# Editing a minibinder against a core-binding domain protein

The target is a core-binding (CB) domain-containing protein from the Bacteroidota/Chlorobiota group.

Target sequence: MNEAYNLLVNEKEKFLHFFKHRFPVFHNSNVFYRDIEYSVRYYLESRNVKLNTNTLIKVTGELIRYFETNTIFVYMSPKTWMINYPEFVTAPPVVETEAGVTK

Starting minibinder: SDEELRREFNELREKFVEKIDRDDFEEAAEIAREAEEVVSGVTNPETRFILENDVENMIRLFRRARAQ

Predicted structure:
Amino acid sequence: MNEAYNLLVNEKEKFLHFFKHRFPVFHNSNVFYRDIEYSVRYYLESRNVKLNTNTLIKVTGELIRYFETNTIFVYMSPKTWMINYPEFVTAPPVVETEAGVTK
Amino acid sequence: SDEELRREFNELREKFVEKIDRDDFEEAAEIAREAEEVVSGVTNPETRFILENDVENMIRLFRRARAQ
């Protein structure tokens, strides 16, 4: 069991806010593998954890699978997901909190 | 139609990510411009806002990948 993976899962809300701070994402935005991997690396570094490249790729993949299982990431295409995280909804008058508004 | 434009955007985004993955930055840039044009035709404001943000994030991904 990878300790870095466990840290990310245990702190997933903090990780997602760290990600949003670096990449303007909203509920239903696309998120890309490279941006996820970048965020994993630097979040872990902020927690004094540094991974080599092979381990980083493995941990990133495991975290993405975790988010898929919890329907936080919805698969769109290779290396691309849609984030399903209503907390990140925008307030703009032309964007609602959920795709497919109640109609 | 917006539905047709959304499908076209999704196809362009998928191709864009493939080109980024292969370091084909000239082609990735062309695809991003095509994606911008497709999104500019979307009439539903909610849909356009989401897709415009997605295009902006594609452009950010492009710049980051190219700087490596």

All structures and outcomes here are computed rather than measured, with each edit's effect inferred from a prediction of the complex.

## Methionine 58 to isoleucine

The starting design serves as the template. Met58, in the binder's third helix, rests against target Phe32. What the isoleucine variant does to predicted binding is reduce it. Ile58 still reaches Phe32, so the difference may be one of fit: a β-branched side chain adapts to an aromatic ring less easily than flexible methionine.

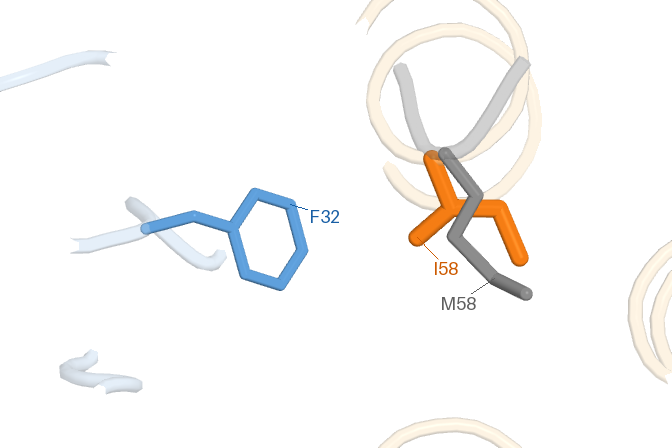
Methionine 58 to isoleucine beside target Phe32, with the old side chain gray, the new one orange and target residues blue. These views use one predicted model apiece and draw its polar contacts as dashes; the description keeps to bonds found in a majority of the models.

## Methionine 58 to phenylalanine

This trial puts a ring in place of the same methionine, next to target Phe32. A quick computational pass suggests that it hurts binding badly. No reliable bound arrangement emerges. Taken with isoleucine, this suggests that the position needs a slender, flexible side chain as well as a hydrophobic one.

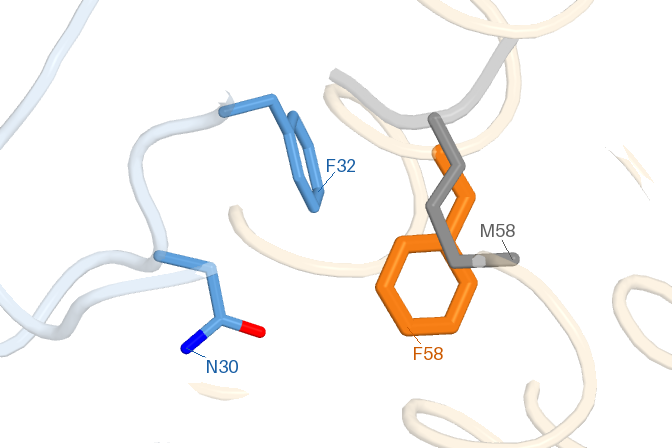
Methionine 58 to phenylalanine, with target Asn30 and Phe32.

## Glutamate 14 to histidine, arginine 60 to methionine, alanine 65 to glutamine

Glu14, in the binder's first helix, lies against target Ser77 and Pro78. In the third helix, Arg60 contacts target Pro24 and Ala65 grazes target Arg34. The modelled complex is likely much looser than with the template. His14 keeps both partners and Gln65 settles against Arg34, while Met60 leaves Pro24 and only brushes target Arg22 and Phe23. Losing Pro24 may matter, but the three edits cannot be separated here.

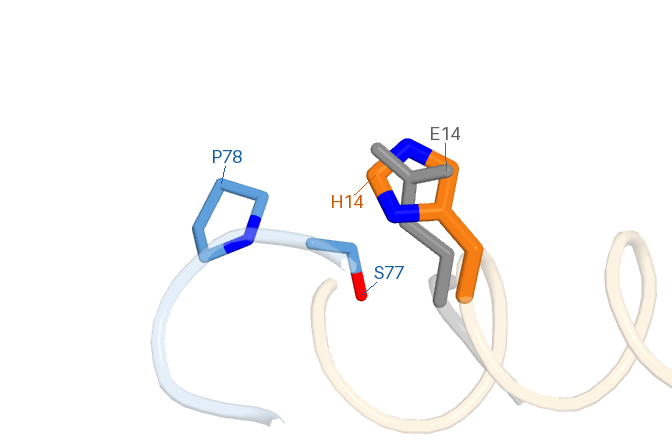
Glutamate 14 to histidine, with target Ser77 and Pro78.

## Isoleucine 20 to lysine, asparagine 57 to aspartate, glutamine 68 to lysine

Binder Ile20 and the terminal Gln68 each skim target Arg34, and Asn57 hydrogen-bonds to the backbone of target Pro24. Computationally, this variant binds far less favorably than the template. Its placement on the target is uncertain. Aspartate cannot donate a hydrogen bond to a backbone carbonyl, and two new lysines could repel Arg34, so either may contribute.

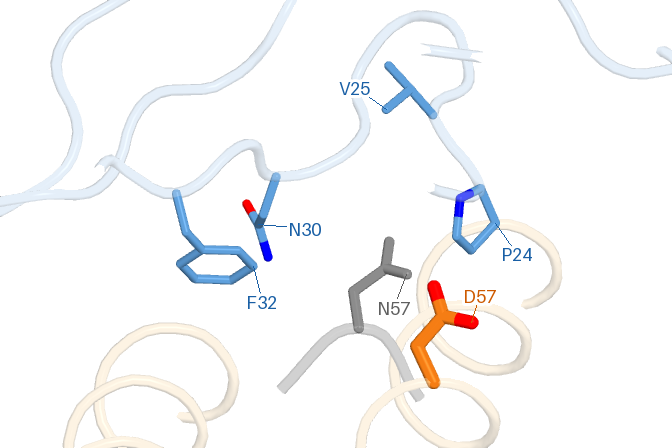
Asparagine 57 to aspartate, with target Pro24, Val25, Asn30 and Phe32.

## Arginine 13 to tyrosine, proline 45 to isoleucine, glutamate 46 to tryptophan

Arg13, in the binder's first helix, hydrogen-bonds to target Asn30 and lies against Phe32, Met76 and Thr80. Binder Pro45 and Glu46, in the third helix, have no lasting partners. The predicted effect of this variant is to weaken binding.

Tyr13 keeps only Phe32, while Ile45 reaches target Val94 and Val95, and Trp46 reaches Pro92. Binder Arg6, Asn10 and Asp21 gain polar contacts, but Phe49, Asn53 and Met58 each lose a partner. The gains apparently do not make up for a disturbed central interface.

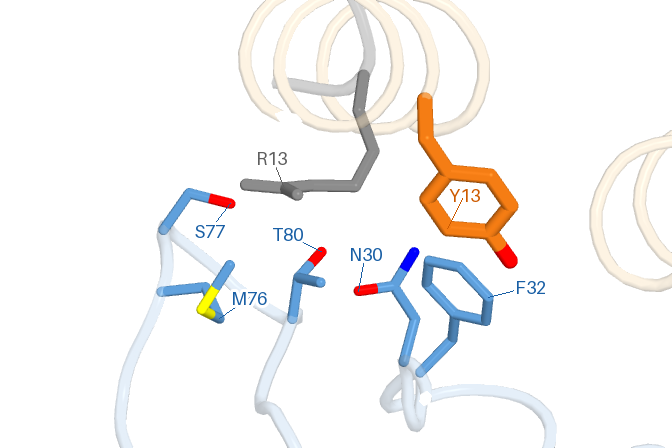
Arginine 13 to tyrosine, with target Asn30, Phe32, Met76, Ser77 and Thr80.

## Glutamate 14 to lysine, phenylalanine 49 to tyrosine, arginine 64 to histidine

Binder Glu14 touches target Ser77 and Pro78. In the third helix, Phe49 sits against target Phe26 and Thr90, and Arg64 against Phe23. In the prediction, these edits seem to hurt binding greatly. Lys14 loses Pro78, Tyr49 loses Phe26, and His64 hardly reaches Phe23. Binder Arg60 picks up Phe23 and a salt bridge to target Asp35, but packing thins at three sites, and any of them could be responsible.

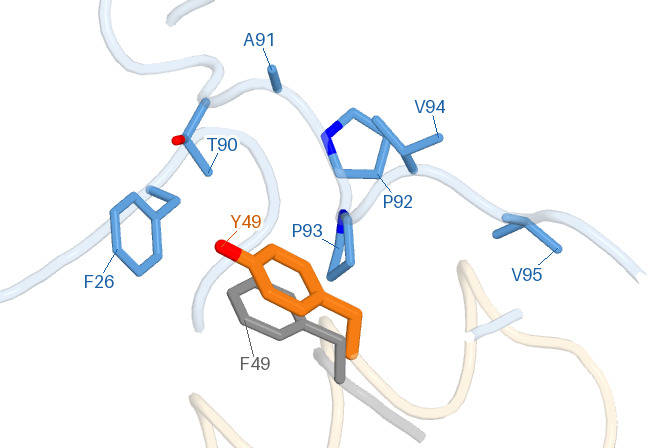
Phenylalanine 49 to tyrosine, with target Phe26 and Thr90 through Val95.

## Aspartate 21 to methionine

Asp21, in the binder's first helix, forms a salt bridge with target Lys79. The complex bearing methionine is predicted to be much looser than with the template. The binder has no dependable position on the target. A likely reason is that an uncharged, greasy side chain is a poor neighbor for Lys79 and nearby Arg34.

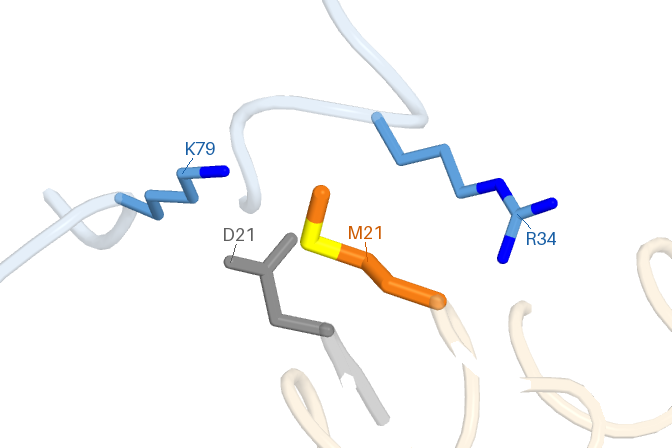
Aspartate 21 to methionine, with target Arg34 and Lys79.

## Arginine 13 to histidine

Binder Arg13 spans target Asn30, Phe32, Met76 and Thr80. Computationally, the binder carrying histidine compares very unfavorably with the template. No trustworthy complex results. Histidine probably lacks the reach to pack along this surface and hydrogen-bond to Asn30 at once.

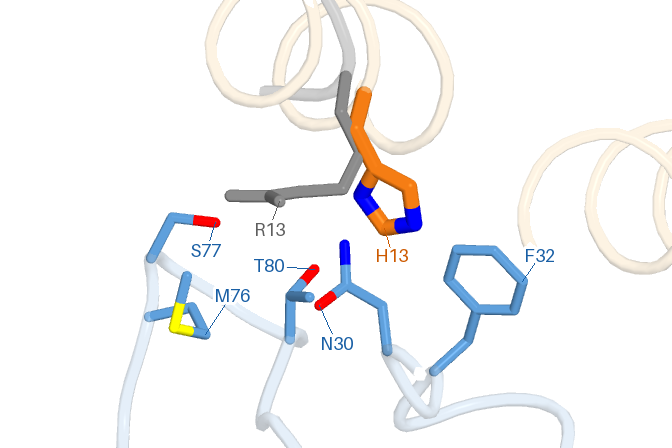
Arginine 13 to histidine, with target Asn30, Phe32, Met76, Ser77 and Thr80.

## Asparagine 10 to leucine, aspartate 23 to glutamate, glutamate 46 to isoleucine

These binder positions are peripheral: Asn10 grazes target Met76, the loop residue Asp23 grazes target Arg34, and Glu46 has no regular partner. The variant lowers predicted binding. Leu10 still only brushes Met76, Glu23 makes no lasting contact, and Ile46 just reaches target Pro93. Binder Arg13 also loses Met76. These small shifts do not clearly explain the result.

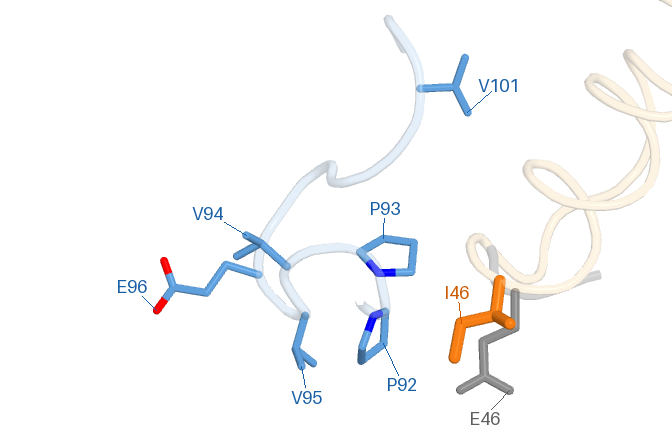
Glutamate 46 to isoleucine, with target Pro92 through Glu96 and Val101.

## Phenylalanine 49 to leucine

Binder Phe49 rests on target Phe26 and Thr90, both in loops. On a computational pass, leucine seems to hurt binding. Leu49 holds neither partner, and the salt bridge between binder Asp21 and target Lys79 also disappears. Leucine is probably too small to stand in for the ring. The earlier Tyr49 variant also lost Phe26, so size alone may not suffice.

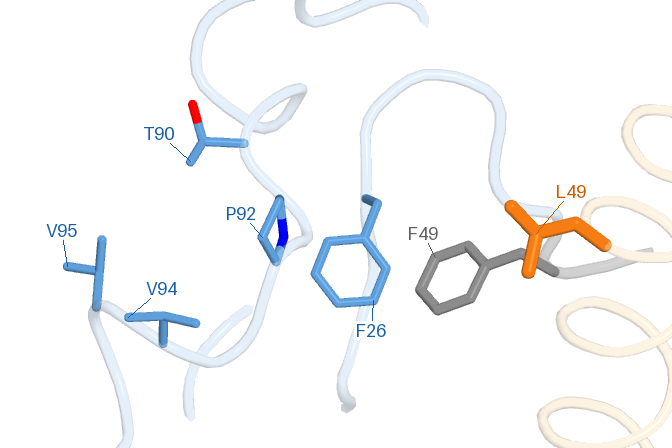
Phenylalanine 49 to leucine, with target Phe26, Thr90, Pro92, Val94 and Val95.

## Glutamate 14 to proline

Binder Glu14 lies against target Ser77 and Pro78. With proline, the modelled complex is likely far looser than with the template. Pro14 keeps only Ser77, and the neighboring Arg13 loses target Thr80. Proline cannot donate a helical backbone hydrogen bond, so it may distort the helix that presents Arg13.

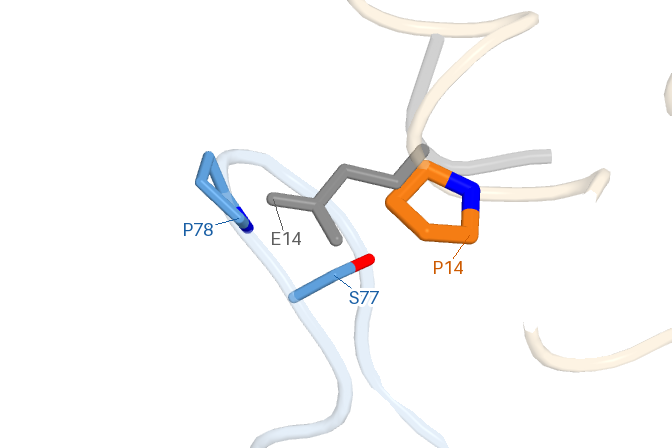
Glutamate 14 to proline, with target Ser77 and Pro78.

## Isoleucine 50 to serine, asparagine 57 to tryptophan, leucine 61 to glutamate

Along the binder's third helix, Ile50 skims target Asn28, Asn57 bonds to the backbone of target Pro24, and Leu61 contacts target Phe32 and Arg34. Computationally, this variant binds much less favorably than the template. Where it sits is unresolved. Tryptophan may crowd the Pro24 loop and glutamate puts a charge beside Phe32, though no edit is isolated.

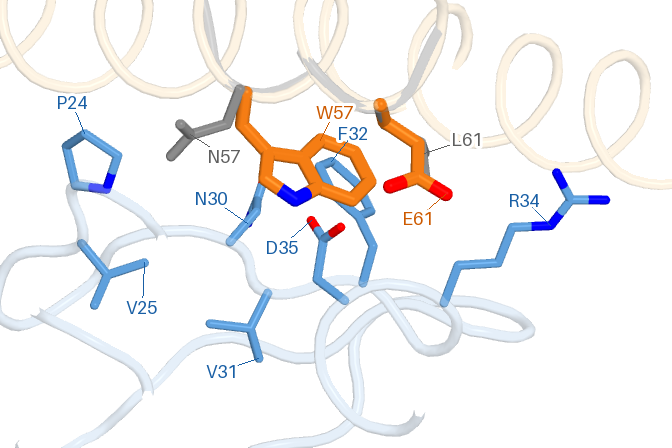
Asparagine 57 to tryptophan and leucine 61 to glutamate, laid onto the template's pose, with target Pro24, Val25, Asn30, Phe32 and Arg34.

## Glutamate 37 to arginine, asparagine 53 to glutamine, asparagine 57 to methionine

Glu37, in the binder's second helix, has no stable target contact. Binder Asn53 and Asn57 both hydrogen-bond to the backbone of target Pro24, and Asn53 also bonds to Ser29 and rests on Phe26. What this variant does to predicted binding is reduce it.

Arg37 finds no partner, Gln53 only brushes Phe26, and Met57 leans on target Pro24 and Val25. Binder Ile20 gains a backbone hydrogen bond to target Arg34, but Arg13 loses Phe32, Met76 and Thr80. The new packing seems a poor exchange for the lost hydrogen bonds and Arg13 contacts.

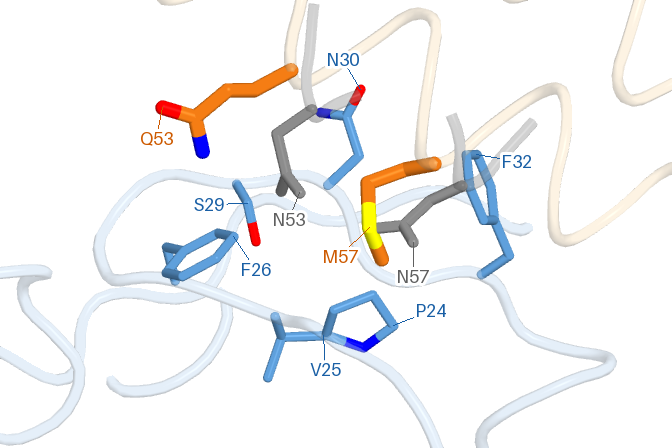
Asparagine 53 to glutamine and asparagine 57 to methionine, with target Pro24, Val25, Phe26, Ser29, Asn30 and Phe32.

## Aspartate 54 to asparagine

Asp54, in the binder's third helix, touches target Asn30 and hydrogen-bonds to its backbone. In the prediction, asparagine seems to help binding. Asn54 keeps those contacts and adds a bond to the Asn30 side chain, while binder Arg13 gives up Met76 and gains a bond to target Ser77. The amide probably suits this site because it both donates and accepts hydrogen bonds, at nearly the same size and without a charge to desolvate. This variant becomes the template.

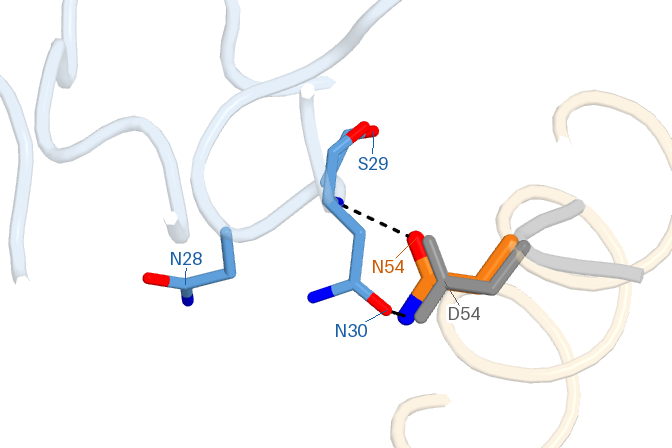
Aspartate 54 to asparagine, with target Asn28, Ser29 and Asn30.

## Glutamate 14 to histidine, isoleucine 20 to valine, arginine 64 to alanine

In the new template, binder Glu14 contacts target Ser77 and Pro78, and Ile20 grazes target Arg34. Binder Arg64 touches target Phe23 and forms a salt bridge with Asp35. The modelled complex with these edits is likely tighter than with the template.

His14 keeps both partners, while Val20 and Ala64 make no lasting contact. The contacts do not explain the gain, and His14 also appeared in an earlier variant that fared badly, so no single edit earns the credit. All three are carried forward.

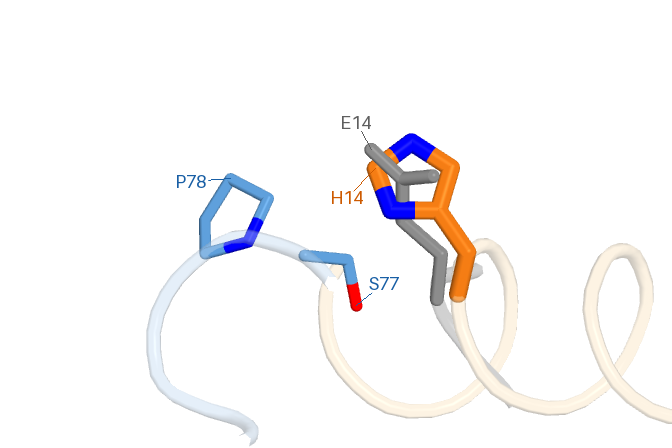
Glutamate 14 to histidine, with target Ser77 and Pro78.

## Arginine 13 to threonine

Binder Arg13 now hydrogen-bonds to target Asn30 and Ser77 and lies against Phe32 and Thr80. Computationally, the binder carrying threonine binds unfavorably compared with the template. Thr13 retains only Phe32, and binder Asn54 loses its bond to the Asn30 side chain. As with tyrosine and histidine, the replacement seems unable to match arginine's combination of flexible length and hydrogen-bonding tip.

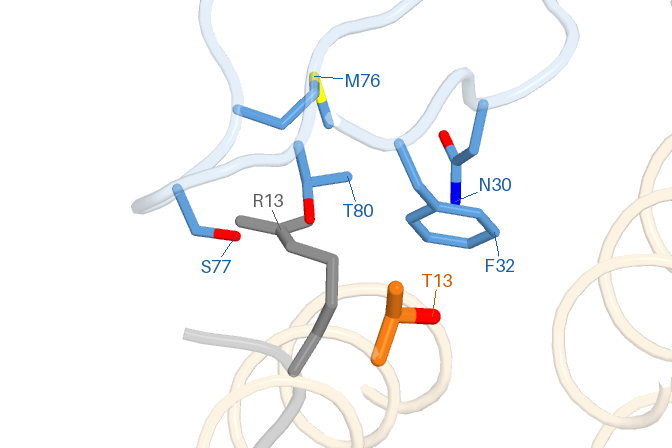
Arginine 13 to threonine, with target Asn30, Phe32, Met76, Ser77 and Thr80.

## The final design

The best design carries aspartate 54 to asparagine, glutamate 14 to histidine, isoleucine 20 to valine and arginine 64 to alanine. Its interface is confidently modelled, and its predicted binding is far better than that of the starting design.

Final sequence: SDEELRREFNELRHKFVEKVDRDDFEEAAEIAREAEEVVSGVTNPETRFILENNVENMIRLFRAARAQ

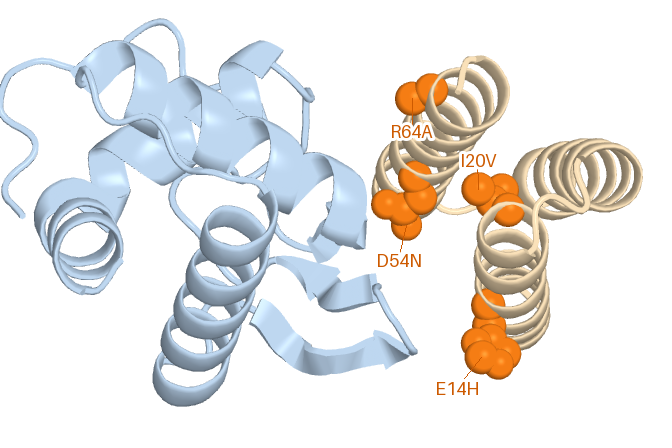
The final complex, with the target pale blue, the binder pale orange and the side chains that differ from the start as orange spheres.

## What the target wants from a binder

The predictions favor a binder that engages target Asn30 and Phe32 from two helices. Around Asn30, they favor long, flexible Arg13, which also reaches target Ser77 and Thr80, and a neutral amide at binder position 54. Around Phe32, the final design uses hydrophobic Val17, Met58 and Leu61, with methionine preferred to isoleucine or phenylalanine at 58.

Target Phe26 is best met by the ring of binder Phe49, alongside Asn53, whose short amide bonds to target Ser29 and the Pro24 backbone. At the edges, binder His14 covers target Ser77 and Pro78, and Gln68 hydrogen-bonds to target Arg34. The contacts of binder Arg64 appear dispensable.

The predictions disfavor replacing Arg13, shrinking Phe49 and putting proline at 14. They also disfavor methionine in place of Asp21, although its salt bridge is not among the final design's main contacts. Every variant replacing Asn57 fares worse, always alongside other edits. Extra hydrophobic contact near target Pro92 through Val95 brings no predicted benefit in the combinations tried.